# Editing a nanobody against a cysteine-rich CPCC domain protein

The starting design was a nanobody (VHH) that lay across a loop-rich face of its target, a cysteine-rich CPCC domain-containing protein from Bacillota.

Target sequence: MKKRRKLYLPDNNCSNLSEETEVVGNAPCPCCEFFTIPNDGDALAYICPVCFWEIDFFIQSEKETSDQNHGLSLSGARNNYIKYGAVMPELKIYCRSPKESEFPRK

Starting nanobody: QVQLVESGGGSVQAGGSLRLSCAASGSTFSIYVFGWFRQAPGKEREGVAALYTSDGRTYYANSVKGRFTVSLDNAKNTVYLQMNSLKPEDTALYYCAAVVKYDLDGPPRYYNEYWGQGTQVTVSA

Folding the sequences together gives this model.
């Protein structure tokens, strides 16, 4: 059981501190597989910065549609990521490239 | 800082109802999501319900849809889990969680989780 996590904020007043408290992923995103998800994957409502999949603890299969992801299933999101570079084409502009540390074979 | 205190747990017979409460205090203005989780002995922790504070969207695990309802009282900063038609398999330690996210520009990029101590729910056959 996890009680509390460190706060990682993008804040104008704390821009230097955000570099020291930056979110560090340690688990693979279910959609893009880069290691962008913090807390060993136990990250309620966290949005992957690479593909924009929002972590949904309530879907039970990759075919089940996710209301948190606008009705998109994980299977659909994976196909979209391959095709568009994001779970939906219109979200590509918010995505960043994966960092070297986020690659699965590191 | 956010503190969460759960209450309302207890023992009930199958078919019964319980209402869990989670009172939030501290810097509550930045809470983005309230979530309910549960863990039965020997099982992995699982998500039960979530409520997004910005628009009141709710999400439920398939095992509880139609039986459980999450709601928020903004005036009291208290989230509730109404549990109806309880089954023995609902027996677990129930936790409230609150997620804080900040959006400076565009989609959220950071968060922090706060957890309550848990409240026991026991459903007898």
């Amino acid at each position: 059981m996890k009680k509390r996590r460190k706060l990682y904020l993008p804040d104008n007043n704390c821009s230097n501190l955000s570099e020291e408290t930056e979110v560090v992923g340690n688990a693979p995103c279910p959609c893009c597989e880069f290691f962008t998800i913090p807390n060993d994957g136990d990250a309620l409502a966290y949005i992957c910065p690479v593909c924009f999949w929002e972590i949904d603890f309530f879907i039970q299969s990759e075919k089940e549609t996710s209301d948190q992801n606008h009705g998109l299933s994980l299977s659909g999101a994976r196909n979209n990521y391959i095709k568009y570079g994001a779970v939906m084409p219109e979200l590509k502009i918010y995505c960043r490239s994966p960092k070297e540390s986020e690659f699965p074979r590191k | 800082q956010v503190q969460l205190v759960e209450s309302g747990g207890g023992s009930v017979q199958a078919g019964g109802s319980l209402r869990l409460s989670c009172a939030a205090s501290g810097s509550t203005f930045s809470i983005y999501v309230f979530g309910w989780f549960r863990q039965a002995p020997g099982k992995e922790r699982e998500g039960v319900a979530a409520l997004y504070t910005s628009d009141g969207r709710t999400y439920y695990a398939n095992s509880v849809k139609g039986r459980f309802t999450v709601s928020l009282d903004n005036a009291k900063n208290t989230v509730y889990l109404q549990m109806n038609s309880l089954k023995p398999e609902d027996t677990a330690l129930y936790y409230c969680a609150a997620v804080v996210k900040y959006d400076l520009d565009g989609p959220p990029r950071y968060y922090n989780e706060y957890w309550g101590q848990g409240t026991q729910v026991t459903v007898s056959a």

Residues are numbered sequentially along each chain, without an antibody numbering scheme. All structures and binding outcomes here came from computation rather than experiment.

The binder's CDR2 rested against target F58, D67 and Q68, while CDR3 spread over target V23, L44 to I47 and neighboring residues. The framework also took part: binder F37 met target L44 and F57, and binder R45 formed a salt bridge with target D42. Each step edited the incumbent, the best design up to that point.

## 1. G35D

The G35D variant was predicted to bind the target worse than the incumbent. This CDR1 glycine had only grazed target L44, and with aspartate no reliable placement of the binder emerged. A charge may have been hard to accommodate beside the leucine.

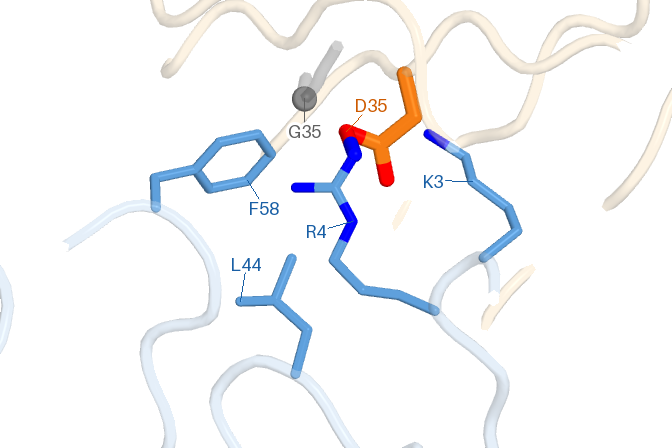
G35D with target K3, R4, L44 and F58, showing the old side chain in gray, the new in orange and target residues in blue. These views use one predicted model apiece and draw its polar contacts as dashes; the text goes by what most predictions agree on, which may be fewer bonds.

## 2. Y102F

The Y102F mutant was predicted to bind about as avidly as the incumbent, which stayed. In CDR3, tyrosine had leaned on target L7; phenylalanine found no consistent partner, and the binder moved. Neither the hydroxyl nor that contact seemed essential.

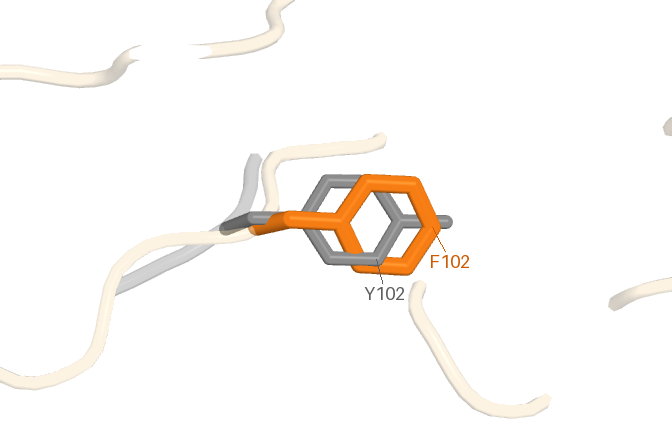
Y102F, with the old binder overlaid on the new pose and no target residue near enough to draw.

## 3. P107I

With P107I, the binder was expected to bind far more tightly, and it became the incumbent. The CDR3 proline had touched target F52 and Y94. Isoleucine kept Y94, binder P108 took over F52, and binder V99 left target L44 as the pose adjusted. These exchanges hardly explain so large a gain, though removing proline's backbone constraint may have let the loop settle better.

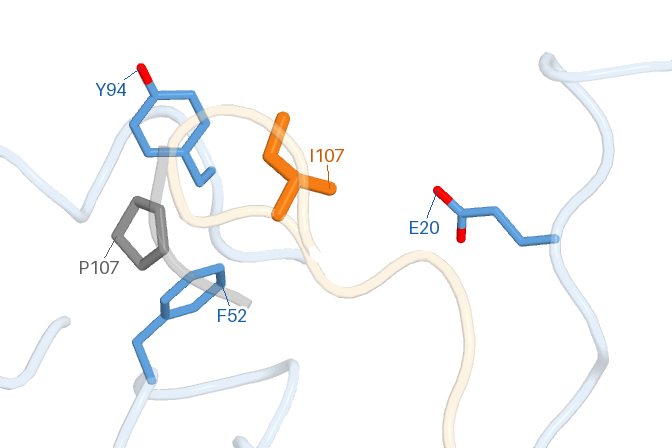
P107I with target E20, F52 and Y94, the old binder overlaid on the new pose.

## 4. E113Q

The E113Q variant was predicted to bind the target better, and the edit was carried forward. In the incumbent, this CDR3 glutamate hydrogen-bonded to target N39, whereas glutamine only brushed N39, D42, A43 and L44. Shedding a negative charge near target D42 plausibly outweighed the lost bond.

The binder also resettled. Its I107 traded target Y94 for E22, its P108 traded I47 for V23 and Y46, and its F37 left L44.

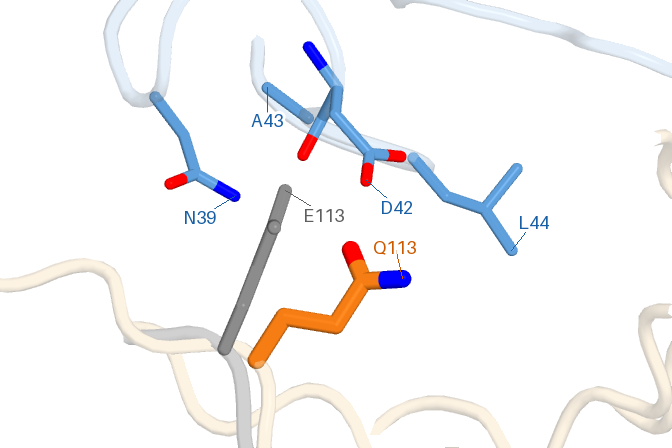
E113Q with target N39, D42, A43 and L44.

## 5. Y52Q

The Y52Q mutant was predicted to bind far less avidly than the incumbent. The CDR2 tyrosine had lain against target Q68, but glutamine held no lasting contact. As the binder moved, its R57 and Y59 lost their polar bonds to target D67, suggesting that the ring helped position the surrounding loop.

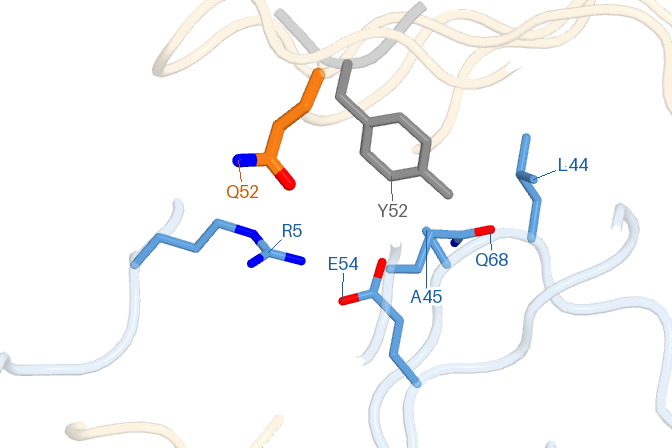
Y52Q with target R5, L44, A45, E54 and Q68.

## 6. A50W

With A50W, the binder was expected to bind about as tightly, so alanine stayed. In CDR2, it had touched target F58; tryptophan reached L44, F57 and F58 and hydrogen-bonded to Q68. However, the binder shifted, losing its R57 salt bridge to target D67 and its Y32 contact with target A45. Gains and losses may have cancelled.

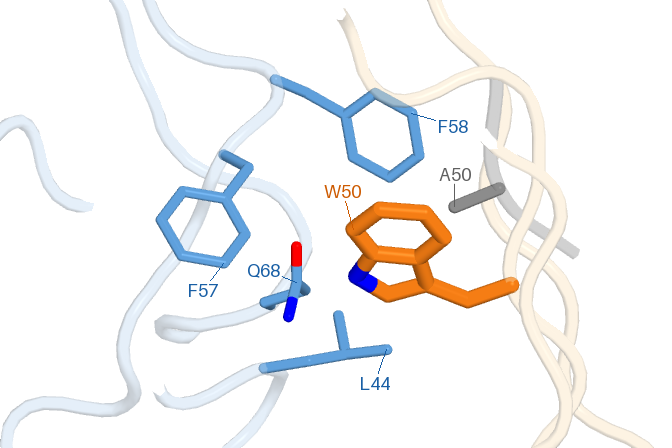
A50W with target L44, F57, F58 and Q68.

## 7. V33A

The V33A variant was computed to bind the target better and became the incumbent. Valine and alanine alike only skimmed target L44 and A45 from CDR1, so the benefit seemed indirect. The smaller side chain may have allowed a better seating, in which binder Y52 lay against target A45 and E54 and hydrogen-bonded to E54. Binder R57 and Y59 gave up their polar bonds to target D67.

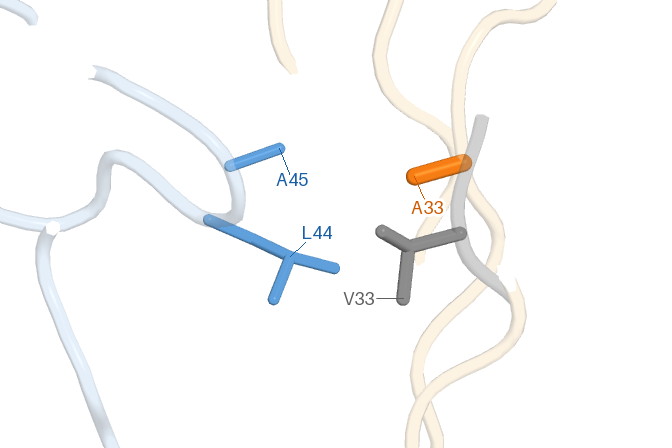
V33A with target L44 and A45.

## 8. D103E

The D103E mutant was predicted to bind about as the incumbent did, and was not kept. The CDR3 aspartate had been at the fringe of target D11 and N12. Glutamate, longer but equally charged, reached target P10 to no evident benefit.

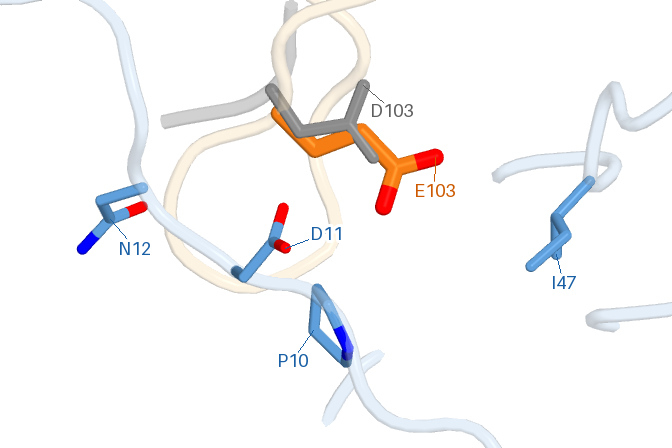
D103E with target P10, D11, N12 and I47.

## 9. Y52S

With Y52S, the binder was expected to bind far less tightly. Tyrosine by now rested against target A45 and E54 and hydrogen-bonded to E54 and Q68. Serine retained none of this, presumably because its hydroxyl lacked the reach. The binder also moved, and its P108 lost a backbone hydrogen bond with target V23.

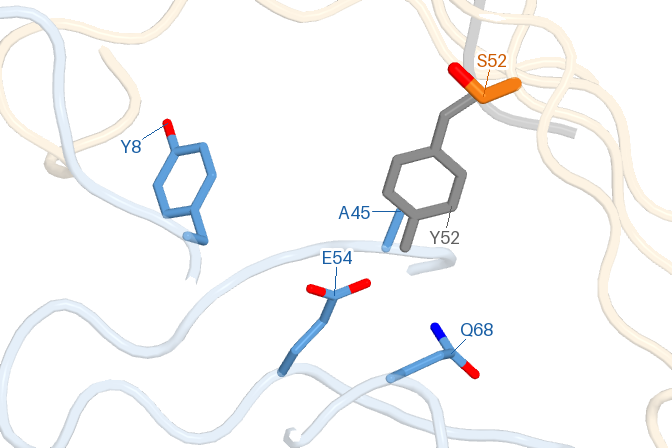
Y52S with target Y8, A45, E54 and Q68.

## 10. R57K

The R57K variant was predicted to bind the target worse. The CDR2 arginine had lain against target Y8, while lysine found no stable partner. Both are positive, so the difference may lie in arginine's flat guanidinium group, which suits an aromatic neighbor.

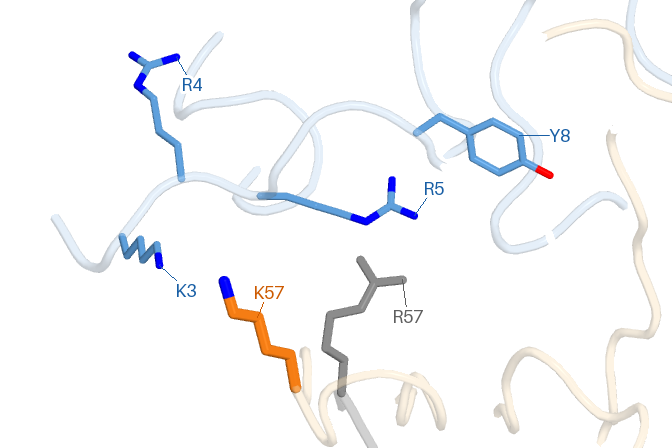
R57K with target K3, R4, R5 and Y8.

## 11. Q113R

The Q113R mutant was predicted to bind about as avidly as the incumbent, so glutamine stayed. Glutamine now hydrogen-bonded to the backbone of target L44; arginine instead bonded to the backbone of target D42 and formed a salt bridge with its side chain. Together with step 4, this suggested that avoiding a negative charge mattered more than supplying a positive one.

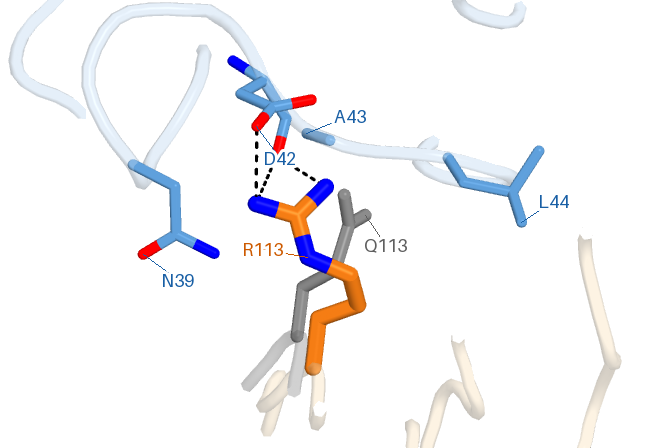
Q113R with target N39, D42, A43 and L44.

## 12. G35S

With G35S, the binder was expected to bind far less tightly. Serine, like glycine, made only glancing contact with target L44, but the binder was displaced and its Q113 lost the bond to the L44 backbone. Since aspartate had also fared worse, this CDR1 position may have lacked room for a side chain.

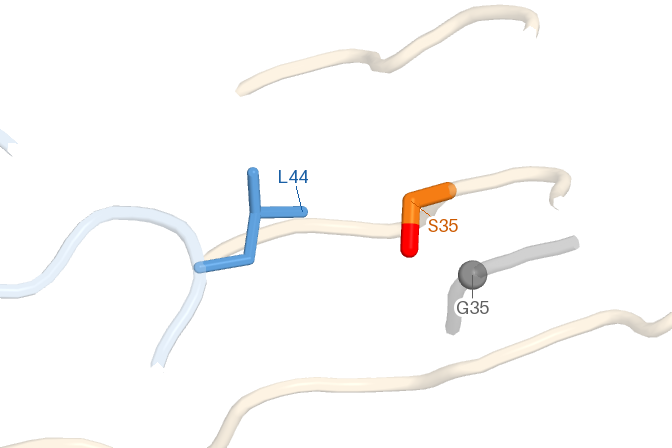
G35S with target L44.

## 13. Y32S

The Y32S variant was computed to bind the target about equally and was not kept. The CDR1 tyrosine had hydrogen-bonded to target Y8 and touched A45, and serine did neither. Binder F29, S30 and Y102 picked up target D11, P10 and L9 respectively, perhaps compensating.

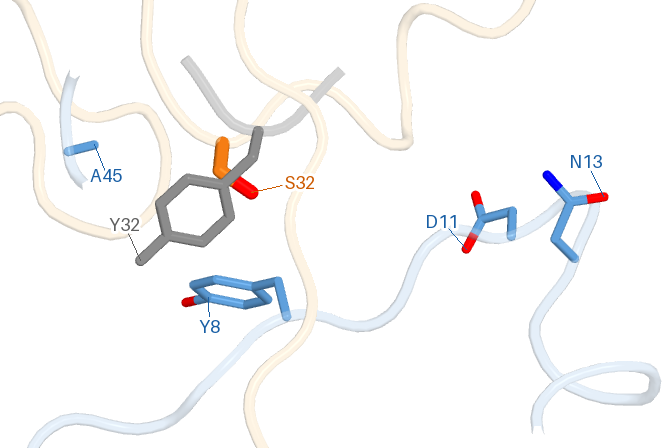
Y32S with target Y8, D11, N13 and A45.

## 14. Y52R

The Y52R mutant was predicted to bind far less avidly than the incumbent. The binder adopted a different pose, with arginine against target F58 in place of tyrosine's contacts with A45, E54 and Q68. Length and a charge complementary to E54 apparently could not replace the phenolic ring.

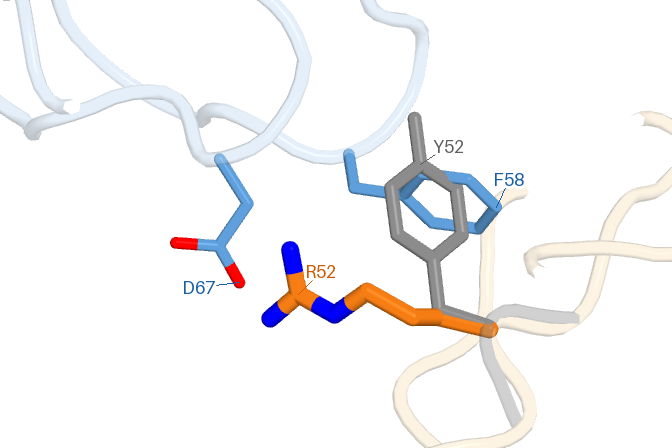
Y52R with target F58 and D67, the old binder overlaid on the new pose.

## 15. Y52G

With Y52G, the binder was expected to bind far less tightly. Removing the side chain erased its contacts with target A45, E54 and Q68, and binder R109 lost a hydrogen bond to the target T21 backbone. The overall pose held, pointing to a direct contribution from tyrosine.

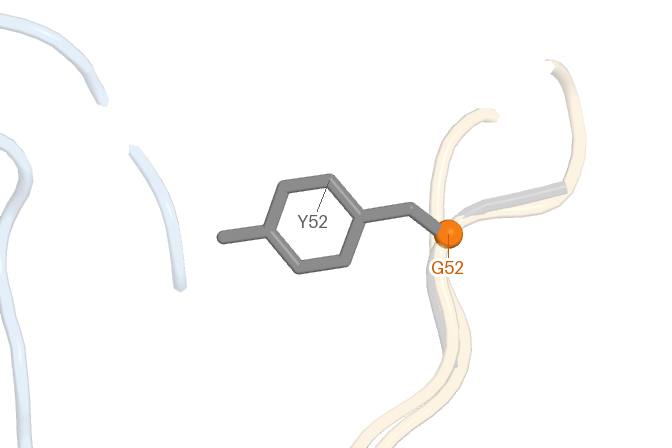
Y52G, with the old binder overlaid on the new pose and no target residue near enough to draw.

## 16. G106E

The G106E variant was predicted to bind the target about equally, leaving the incumbent in place. The CDR3 glycine had scarcely met target P10, while glutamate reached F52 and Y94. A carboxylate may have gained little from these aromatic neighbors.

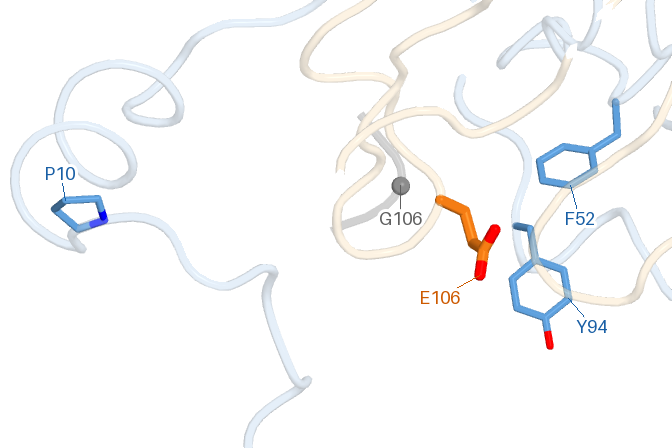
G106E with target P10, F52 and Y94.

## 17. Y32K

The Y32K mutant was predicted to bind about as the incumbent did, and was not kept. Lysine gave up tyrosine's contacts with target Y8 and A45 and formed no dependable new ones. Since nothing was gained elsewhere, those contacts appeared dispensable.

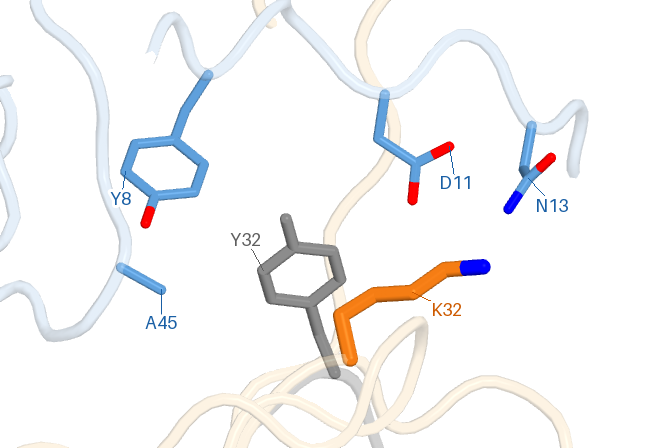
Y32K with target Y8, D11, N13 and A45.

## 18. Y111M

With Y111M, the binder was expected to bind far less tightly. This CDR3 tyrosine had nestled among target V23, P38, A43 and Y46 and hydrogen-bonded to the L44 backbone. Methionine touched only A45, and the binder's movement pulled its Y52 off target A45 and E54. Hydrophobicity alone seemed insufficient.

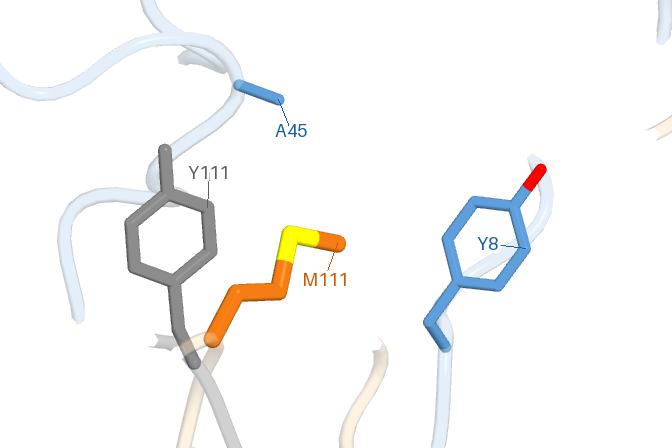
Y111M with target Y8 and A45, the old binder overlaid on the new pose.

## 19. Y111N

The Y111N variant was computed to bind the target far worse. Of tyrosine's partners, asparagine kept only target Y46. The binder shifted, its I107 leaving target E22 and its P108 leaving V23. A small polar group apparently could neither fill the site nor steady the loop.

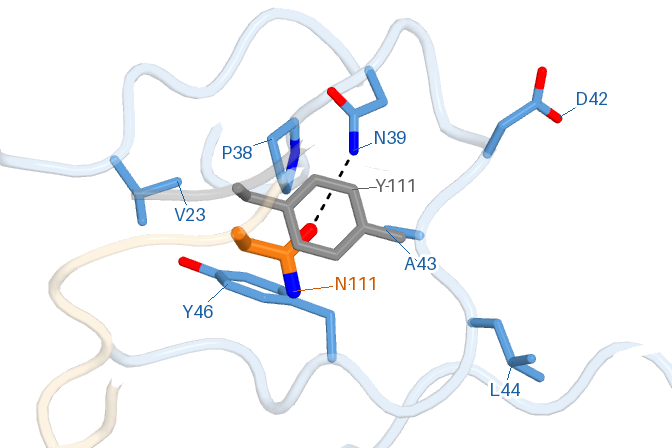
Y111N with target V23, P38, N39, D42, A43, L44 and Y46.

## The best design

The design from step 7, carrying P107I, E113Q and V33A, was the best overall. It was predicted to bind far better than the start, with a confidently modelled interface.

Final nanobody: QVQLVESGGGSVQAGGSLRLSCAASGSTFSIYAFGWFRQAPGKEREGVAALYTSDGRTYYANSVKGRFTVSLDNAKNTVYLQMNSLKPEDTALYYCAAVVKYDLDGIPRYYNQYWGQGTQVTVSA

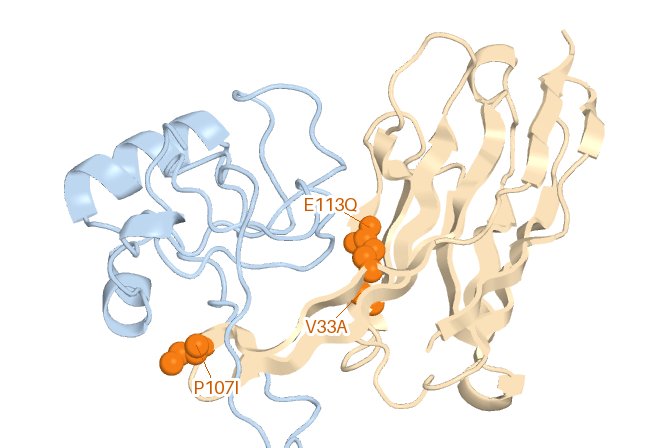
The final complex, with the target pale blue, the binder pale orange and side chains differing from the start as orange spheres.

## What the target wants

The predictions favored two binder tyrosines, each offering a ring and hydrogen bonding: Y52 against target A45, E54 and Q68, and Y111 among target V23, P38, A43 and Y46, bonded to the L44 backbone. Every replacement tried at either carried a large predicted cost. Arginine was preferred to lysine at binder 57, beside target Y8.

Near target L44, the predictions favored small binder residues, alanine at 33 and glycine at 35. In CDR3, they preferred isoleucine to proline at 107, and glutamine or arginine at 113. Binder positions 32, 50, 102, 103 and 106 tolerated the edits tried, but their added contacts brought no predicted gain. The choices to avoid were losing either key tyrosine, adding a side chain at 35 and placing a negative charge at 113, near target D42.